# Eighteen rounds of changes to a nanobody against a bacterial HPr protein

The target is an HPr family phosphocarrier protein from Bacteria.

Target sequence: MNRLFKNVVIINDLGLHARAAAMVSKIVQNAAAGVWMMKDGERIDAASVLDILTLAGSKGSKIRIEIEDPSDSDILDELASLIENGFGE

Starting nanobody, with residues numbered straight along the chain: QVQLQESGGGLVQAGGSLRLSCAASGRTFSISSMGWFRQAPGTEREFVAAINRSFGNAYYADSVKGRFTISIDKAKNTVYLQMNSLKPEDTAVYYCAASDYNNGGRAKEYWGQGTQVTVSS

Predicted structure:
């Protein structure tokens, strides 16, 4: 498994709000290298709750998740699943 | 390596306005975002507003949308929170926060010591 990115869509009504951002950041803290999120050409550090919030990802937003190190493929999959499941909301 | 200093808190009557400032000093070139959180006695710290330093995108908690405006002076590394139409439920200690992408791909968050805002009815 050597995927370095996944594209996902925000499906929960509240989007990338504070709780969602904290959940993302917590998963990313386990990564070996950098993890990034992009929306509409804007790229932020997914370890940062403040950065994630400033993406302002609402329901329907298209998000690209990127990892720098292939060893983080499980982190990539976990983040994608979290978002695709609507942060359990 | 980054120090944050809040100012501008105080006592104000409901319906009034305050402007909070937070100046960042130290190794500020790697600050990616700044923001505000608040905590009232007996509650958890809650998010208020954030702004991305590079893009200028701002994001607000629902409870403050339309009343509060976050802005940044990049040359001074200072973030502001303009608080209008204040309500007693806005009473809290307001904390400045900054995200700093240092090295190794792990963000580090910095916090100020807080500034008290008291809104009397």
């Amino acid at each position: 498994m050597n995927r370095l990115f996944k594209n996902v869509v925000i499906i929960n009504d509240l989007g990338l709000h504070a709780r969602a951002a904290a959940m993302v950041s917590k998963i990313v803290q386990n990564a070996a290298a950098g993890v990034w999120m992009m929306k509409d050409g804007e790229r932020i550090d997914a370890a940062s709750v403040l950065d994630i919030l400033t993406l302002a990802g609402s329901k329907g937003s298209k998000i690209r998740i990127e990892i720098e190190d292939p060893s983080d493929s499980d982190i990539l999959d976990e983040l994608a699943s979290l978002i695709e499941n609507g942060f359990g909301e | 390596q980054v120090q944050l200093q809040e100012s501008g808190g105080g006592l104000v009557q409901a319906g009034g306005s305050l402007r909070l400032s937070c100046a960042a000093s130290g190794r500020t070139f790697s600050i990616s975002s700044m923001g505000w959180f608040r905590q009232a006695p007996g509650t958890e710290r809650e998010f208020v507003a954030a702004i991305n330093r590079s893009f200028g995108n701002a994001y607000y908690a629902d409870s403050v949308k339309g009343r509060f405006t976050i802005s940044i002076d990049k040359a001074k590394n200072t973030v502001y929170l303009q608080m209008n139409s204040l309500k007693p439920e806005d009473t809290a200690v307001y904390y400045c926060a900054a995200s700093d992408y240092n090295n190794g791909g792990r963000a580090k968050e910095y916090w100020g010591q807080g500034t008290q805002v008291t809104v009397s009815s």

Every structure and every binding outcome described here was computed; none was measured in a laboratory.

1. In the p.Gly105Leu and p.Ala107Tyr mutant, the bond with the target was predicted to be about as strong as in the parent sequence, here the starting nanobody. Both changes sit in CDR3. Gly105 had only grazed the target's Gly34, Asp45 and Ala47, and Leu105 found no lasting contact at all. Tyr107 lay against the target's Ala47 and Ser48, just as Ala107 had. The larger side chains apparently brought no useful new contact, and the parent sequence stayed as it was.

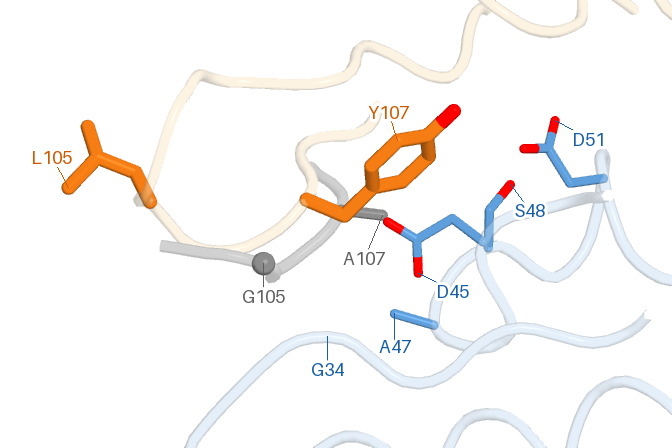
Close-up of p.Gly105Leu and p.Ala107Tyr, with old side chains in gray, new ones in orange and the target's Gly34, Asp45, Ala47, Ser48 and Asp51 in blue. Throughout, dashed lines are the polar contacts of just the one model drawn; a bond that most other predictions lack is treated as absent in the text.

2. When introduced together into this binder, p.Phe55Tyr and p.Arg106Lys were predicted to improve binding to the target. In CDR2, Phe55 had rested against the target's Glu42 and Arg43; Tyr55 still covered Glu42 and added a hydrogen bond to the backbone of Arg43. In CDR3, Arg106 had bonded to the backbone of the target's Gln29, and Lys106 reached the backbones of both Gln29 and Ala31. The added hydrogen bonds probably helped, though the two contributions cannot be separated. Both changes were carried into the parent sequence.

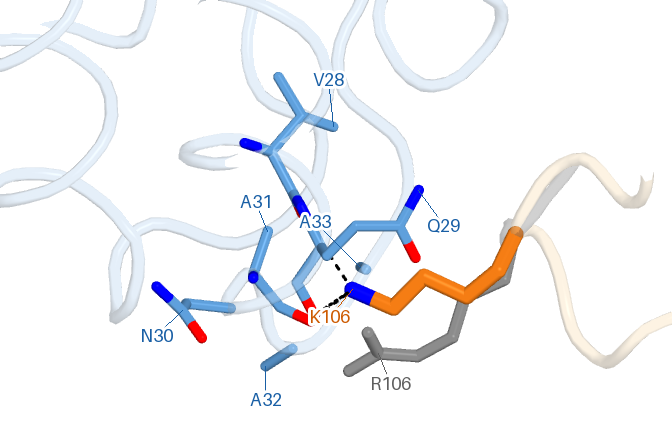
Close-up of p.Arg106Lys beside the target's Val28, Gln29, Asn30, Ala31, Ala32 and Ala33.

3. As a variant of the parent sequence, the mutant with p.Asn52Met and p.Tyr55Lys was predicted to be a weaker binder of the target. Both positions are in CDR2. Met52 kept Asn52's contact with the target's Thr54 and added Glu42. Lys55 formed a salt bridge with Glu42 but gave up Tyr55's bond to the backbone of Arg43. Elsewhere, the binder's Asn57 lost its hydrogen bond to Glu42. The new charge pair perhaps did not repay the lost hydrogen bonds. Neither change was kept.

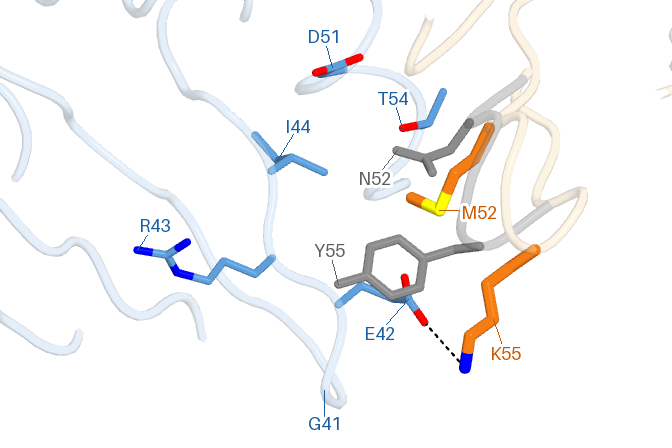
Close-up of p.Asn52Met and p.Tyr55Lys near the target's Gly41, Glu42, Arg43, Ile44, Asp51 and Thr54.

4. The p.Ser33Lys and p.Asn57Tyr variant of the binder was predicted to lose a great deal of affinity. Ser33, in CDR1, had touched the target's Leu50 and Asp51 and hydrogen-bonded to Asp51, while Asn57, in CDR2, had bonded to Glu42. The model could not place the mutant reliably, so its new contacts are unknown. Both replacements are much larger than the originals, and crowding is one plausible cause. The parent sequence was unchanged.

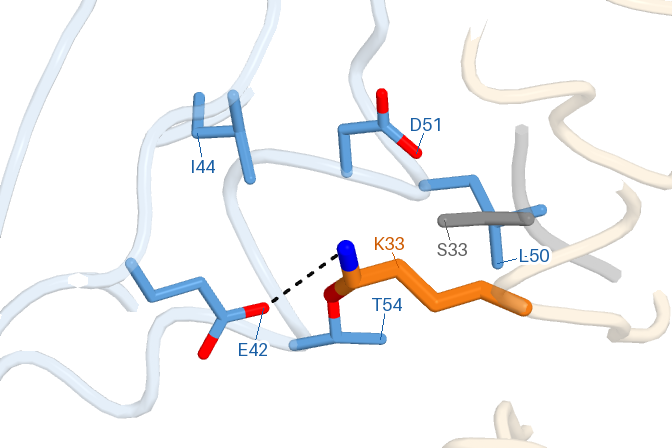
Close-up of p.Ser33Lys near the target's Glu42, Ile44, Leu50, Asp51 and Thr54.

5. In the p.Asn52Leu and p.Tyr55Trp mutant, the bond with the target was predicted to be far weaker than in the parent sequence. These CDR2 residues had held the target's Thr54 (Asn52) and its Glu42 and Arg43 backbone (Tyr55). No dependable placement came out of the model, so the contacts cannot explain the drop. Trp55 is still aromatic but lacks tyrosine's hydroxyl group, which may matter here. Both changes were dropped.

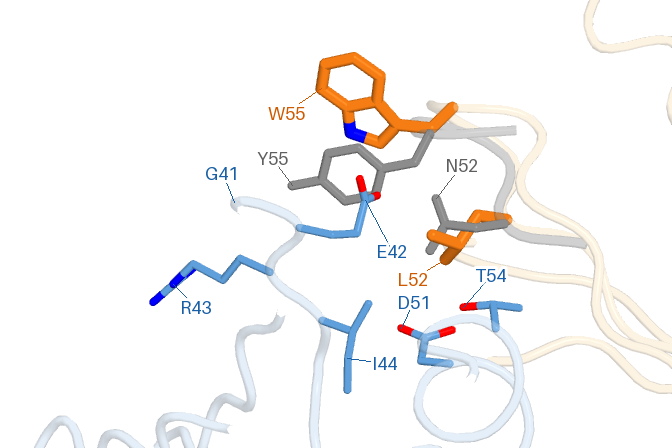
Close-up of p.Asn52Leu and p.Tyr55Trp near the target's Gly41, Glu42, Arg43, Ile44, Asp51 and Thr54.

6. When introduced into this binder, p.Ser33Ile and p.Ser99Met were predicted to impair binding to the target severely. Ser33 had hydrogen-bonded to the target's Asp51 from CDR1, and Ser99 to the target's Ser48 from CDR3. The computed position of this mutant was too uncertain to read contacts from. Two small hydroxyl-bearing side chains had given way to larger, nonpolar ones, a likely mismatch with these polar partners. The parent sequence stood.

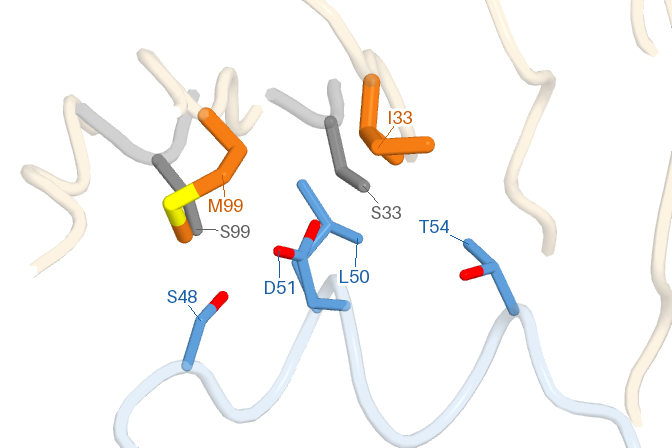
Close-up of p.Ser33Ile and p.Ser99Met near the target's Ser48, Leu50, Asp51 and Thr54.

7. As a variant of the parent sequence, the mutant with p.Ser33Asn and p.Ala98Thr was predicted to be a far weaker binder of the target. Ser33 had both touched and hydrogen-bonded to the target's Asp51; Ala98, in CDR3, had only brushed Leu50. Again the model gave no trustworthy placement. Asn33 is polar but bulkier than serine and has no hydroxyl, so polarity alone may not be enough at this position. The effect of Thr98 cannot be told apart. Neither change was kept.

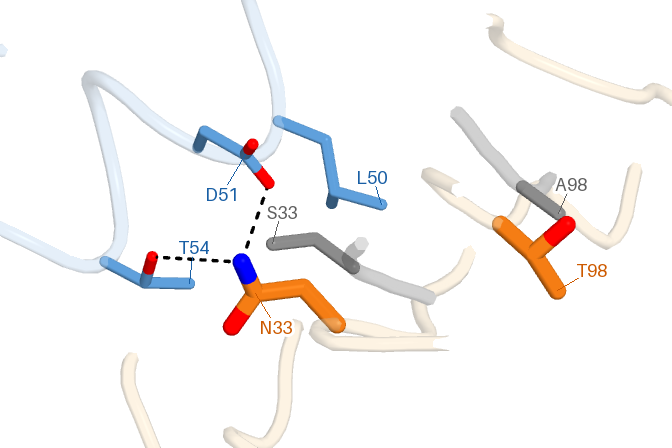
Close-up of p.Ser33Asn and p.Ala98Thr near the target's Leu50, Asp51 and Thr54.

8. The p.Tyr55Leu and p.Ser99Asn variant of the binder was predicted to lose a great deal of affinity. Leu55 only skimmed the target's Glu42 and lost Tyr55's bond to the backbone of Arg43. Asn99 kept Ser99's hydrogen bond to the target's Ser48 and even gained contact with Ser48 and Leu50. The binder's Lys106 also let go of the backbone of Gln29. Losing the polar, aromatic side chain at position 55 is a reasonable suspect, but Asn99 is not cleared. The parent sequence remained.

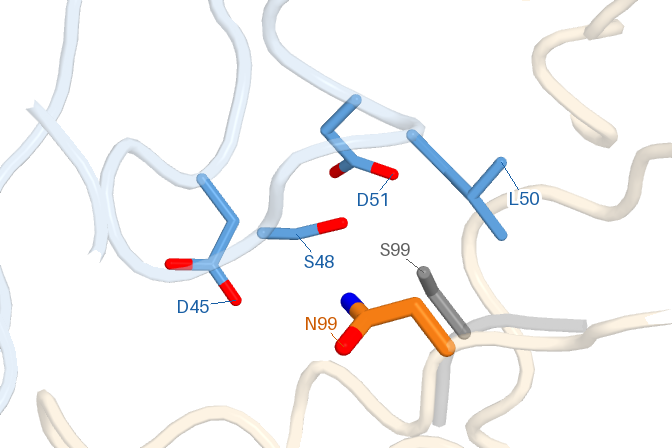
Close-up of p.Ser99Asn near the target's Asp45, Ser48, Leu50 and Asp51.

9. In the p.Asn57His and p.Ala97Glu mutant, the bond with the target was predicted to be about as strong as in the parent sequence. His57, in CDR2, kept Asn57's hydrogen bond to the target's Glu42 and also lay against it. Glu97, in CDR3, rested on the target's Leu50, which Ala97 had hardly reached. Keeping the polar link to Glu42 may be why the swap at 57 was tolerated. With no clear gain, neither change was carried forward.

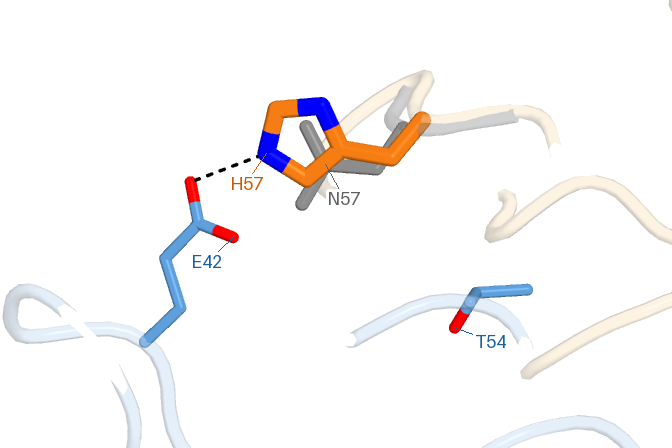
Close-up of p.Asn57His near the target's Glu42 and Thr54.

10. When introduced into this binder, p.Ile51Ser and p.Ala97Ile were predicted to impair binding to the target. Ser51, in CDR2, grazed the target's Thr54 much as Ile51 had. Ile97, in CDR3, gained contact with the target's Leu50, as did the binder's Ala50. In exchange, Phe37 lost Leu50, Ser33 lost its contact with Asp51, and Tyr101 lost its contact with Asp45. More greasy contact at Leu50 apparently did not offset these losses. The parent sequence stayed.

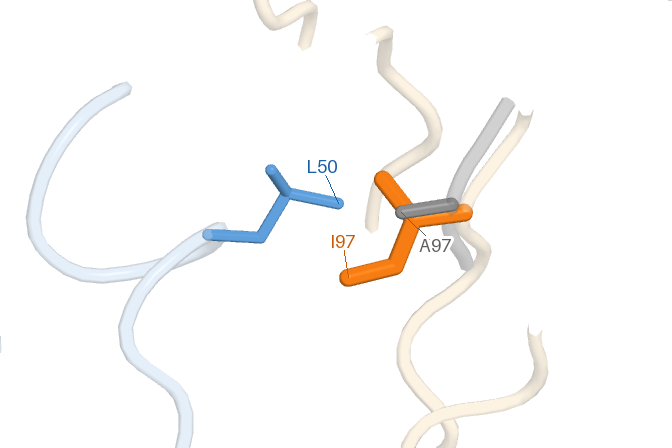
Close-up of p.Ala97Ile near the target's Leu50.

11. As a variant of the parent sequence, the mutant with p.Ser33Thr and p.Tyr101Arg was predicted to be an equally effective binder of the target, within a small margin. Thr33 kept every contact of Ser33, including the hydrogen bond to the target's Asp51; it is also small and carries a hydroxyl. In CDR3, Tyr101 had touched Asp45 and bonded to Asp51, while Arg101 lay against Trp36 and formed salt bridges with Asp45 and Glu68. Lys106, however, lost its bond to the backbone of Gln29, which may have offset the gain. Neither change was adopted.

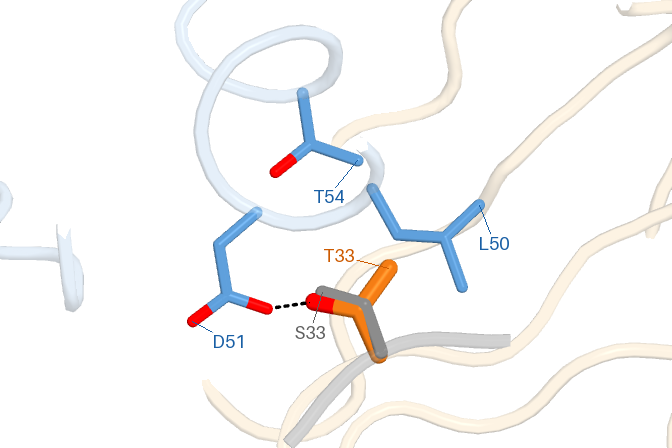
Close-up of p.Ser33Thr near the target's Leu50, Asp51 and Thr54.

12. The p.Asn52Tyr and p.Ser99His variant of the binder was predicted to lose a great deal of affinity. Tyr52 touched the target's Ile44 and Asp51 as well as Thr54. His99 kept the hydrogen bond to the target's Ser48 and added one to Asp45. Yet the binder's Lys106 lost both its backbone bonds, to Gln29 and Ala31, and Ala107 left Ala47. The bulkier side chains may have pushed CDR3 out of its better position. Both changes were discarded.

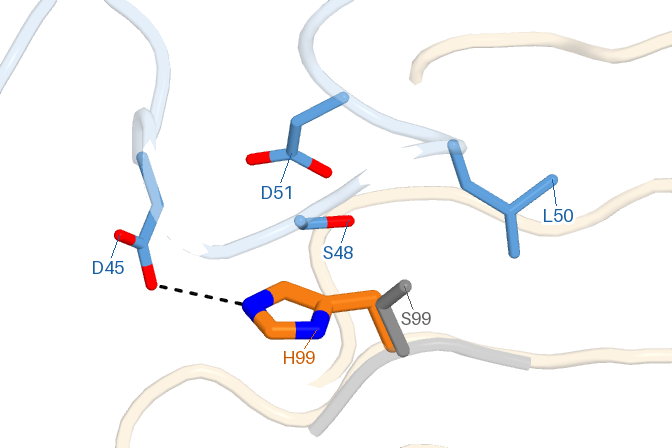
Close-up of p.Ser99His near the target's Asp45, Ser48, Leu50 and Asp51.

13. In the p.Ala50Val and p.Ile51Val mutant, the bond with the target was predicted to be weaker than in the parent sequence. Ala50 had only skimmed the target's Leu50 and Thr54; Val50 sat firmly against both and against Leu53. Val51 grazed Thr54, as Ile51 had. The contacts improved on paper, so they do not explain the result, though extra bulk at position 50 may fit poorly. The parent sequence was kept.

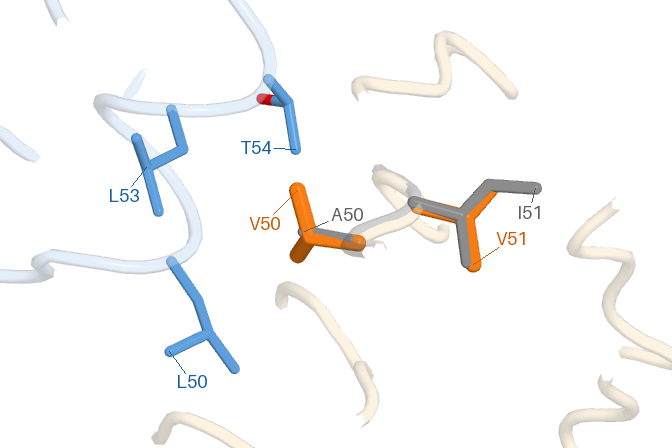
Close-up of p.Ala50Val and p.Ile51Val near the target's Leu50, Leu53 and Thr54.

14. When introduced into this binder, p.Tyr59Pro and p.Ala97Leu were predicted to have almost no effect on binding to the target. Tyr59, in CDR2, had covered the target's Leu53 and Ala56, whereas Pro59 touched Thr54. Leu97 gained contact with the target's Leu50, while the binder's Phe37 lost it. Gains and losses seem to have roughly cancelled. Neither change was carried forward.

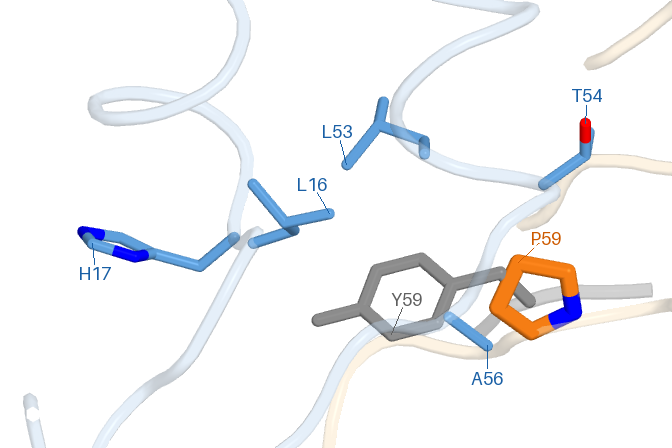
Close-up of p.Tyr59Pro near the target's Leu16, His17, Leu53, Thr54 and Ala56.

15. As a variant of the parent sequence, the mutant with p.Ser30Gly and p.Asn57Ser was predicted to be a stronger binder of the target. Position 30, in CDR1, had no lasting contact with the target before or after. Ser57 kept Asn57's hydrogen bond to the target's Glu42 with a smaller side chain. The contacts hardly changed, so they do not account for the gain, nor show which change produced it. Both entered the parent sequence.

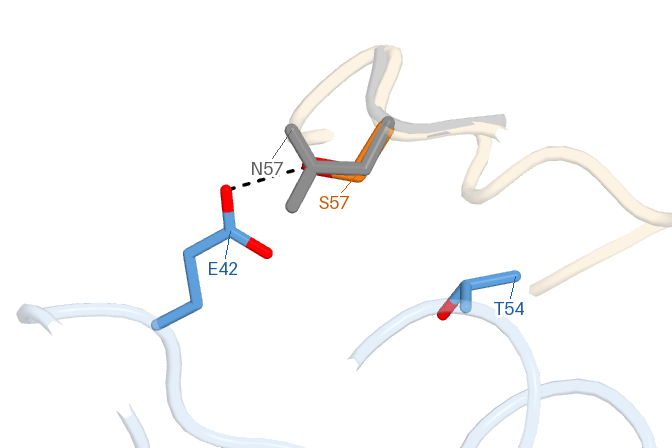
Close-up of p.Asn57Ser near the target's Glu42 and Thr54.

16. The p.Ala58Thr and p.Tyr101Arg variant of the binder was predicted to gain affinity. Thr58, in CDR2, brushed the target's Ala56, which Ala58 had not reached. Arg101 stayed against the target's Trp36 and replaced Tyr101's contact with Asp45 by a salt bridge. The binder's Ser57 also settled against Thr54, and Lys106 against Ala47. The pairing of opposite charges at Asp45 is a likely contributor, though Thr58 may have helped. Both changes were carried forward.

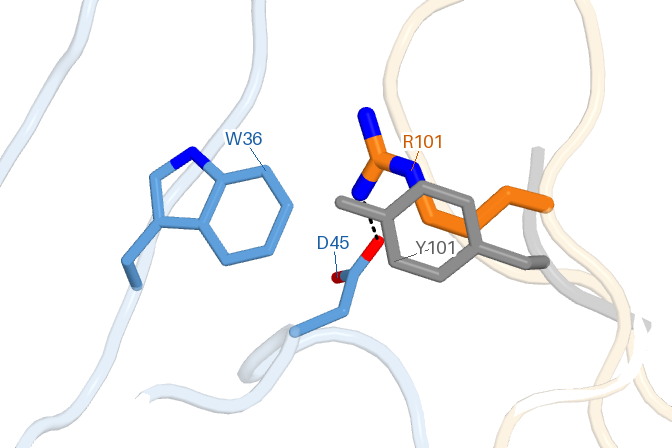
Close-up of p.Tyr101Arg near the target's Trp36 and Asp45.

17. In the p.Ile51Val and p.Ser57Phe mutant, the bond with the target was predicted to be far weaker than in the parent sequence. Val51 grazed the target's Thr54, as before. Phe57 lay against Glu42 but lost Ser57's hydrogen bond to it, along with the contact with Thr54. A large, nonpolar ring is probably a poor partner for a charged glutamate. The parent sequence was unchanged.

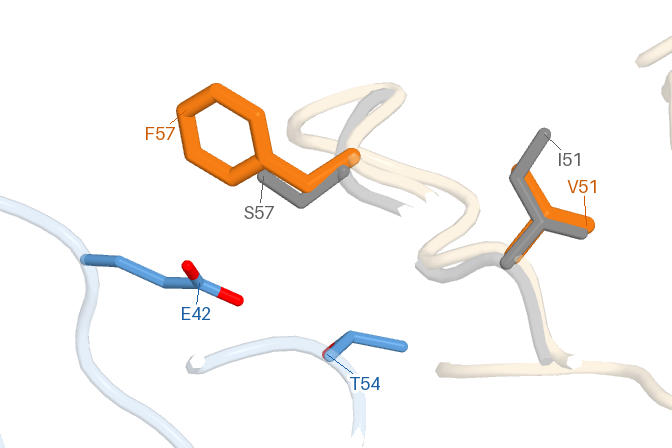
Close-up of p.Ile51Val and p.Ser57Phe near the target's Glu42 and Thr54.

18. When introduced into this binder, p.Ser33Phe and p.Ala97Gly were predicted to impair binding to the target severely. Ser33 had been hydrogen-bonded to the target's Asp51, and Ala97 had just brushed Leu50. The model offered no reliable placement for the mutant. Phe33 is bulky and cannot replace serine's hydrogen bond, which may be the problem, but Gly97 could have contributed. Neither change was kept.

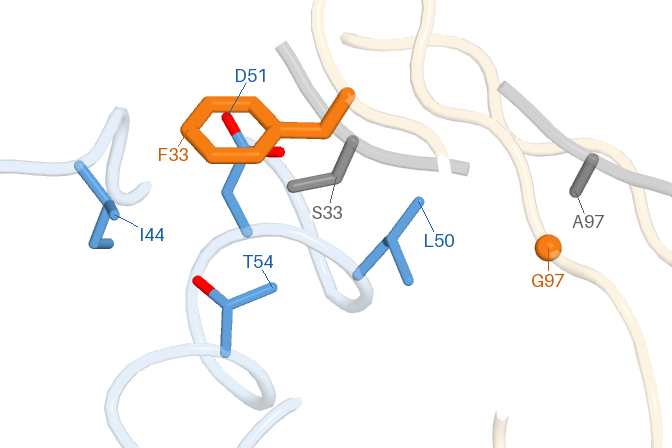
Close-up of p.Ser33Phe and p.Ala97Gly near the target's Ile44, Leu50, Asp51 and Thr54.

The best design was therefore the mutant from the sixteenth round, predicted to bind far more strongly than the starting nanobody. It carries p.Ser30Gly, p.Phe55Tyr, p.Asn57Ser, p.Ala58Thr, p.Tyr101Arg and p.Arg106Lys.

Final sequence: QVQLQESGGGLVQAGGSLRLSCAASGRTFGISSMGWFRQAPGTEREFVAAINRSYGSTYYADSVKGRFTISIDKAKNTVYLQMNSLKPEDTAVYYCAASDRNNGGKAKEYWGQGTQVTVSS

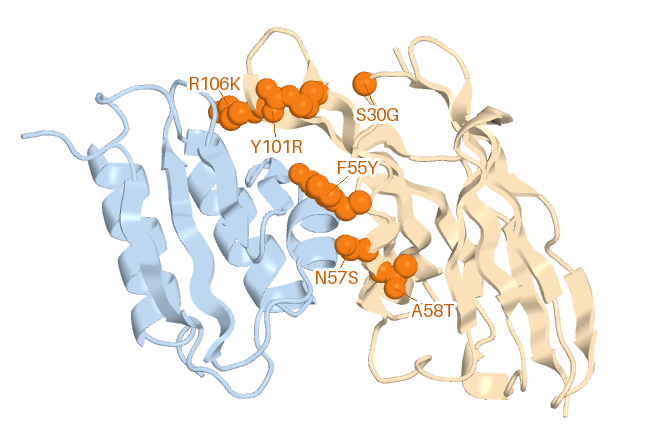
The whole final complex, with the target in pale blue, the binder in pale orange and the side chains that differ from the start as orange spheres.

## What this target wants from a binder

Every round altered two positions at once, so these lessons are what the predictions favor, not settled rules.

The clearest preference is at position 33, facing the target's Asp51: a small side chain with a hydroxyl. Serine and threonine held up there, while every mutant with lysine, isoleucine, asparagine or phenylalanine fell far behind.

Position 55, facing Glu42 and the backbone of Arg43, favors tyrosine, which is both aromatic and able to hydrogen-bond. Lysine, tryptophan and leucine all appeared in weaker mutants. Position 57 should offer Glu42 a hydrogen bond from a modest side chain: serine, asparagine and histidine were compatible with good binding, but the mutants with tyrosine or phenylalanine were not.

In CDR3, arginine at 101 suits the acidic Asp45 beside Trp36, and lysine at 106 suits the exposed backbone of Gln29 and Ala31. Serine at 99, next to Ser48, is best left alone; larger replacements came with large losses even when the hydrogen bond survived. Asparagine at 52, beside Thr54, also looks worth keeping, although its replacements were never tested alone.

Around the target's Leu50, the binder already has a greasy contact in Phe37, and adding more gave no predicted gain. The main things to avoid are bulk where small polar side chains fit, and trading a hydrogen bond for extra surface contact.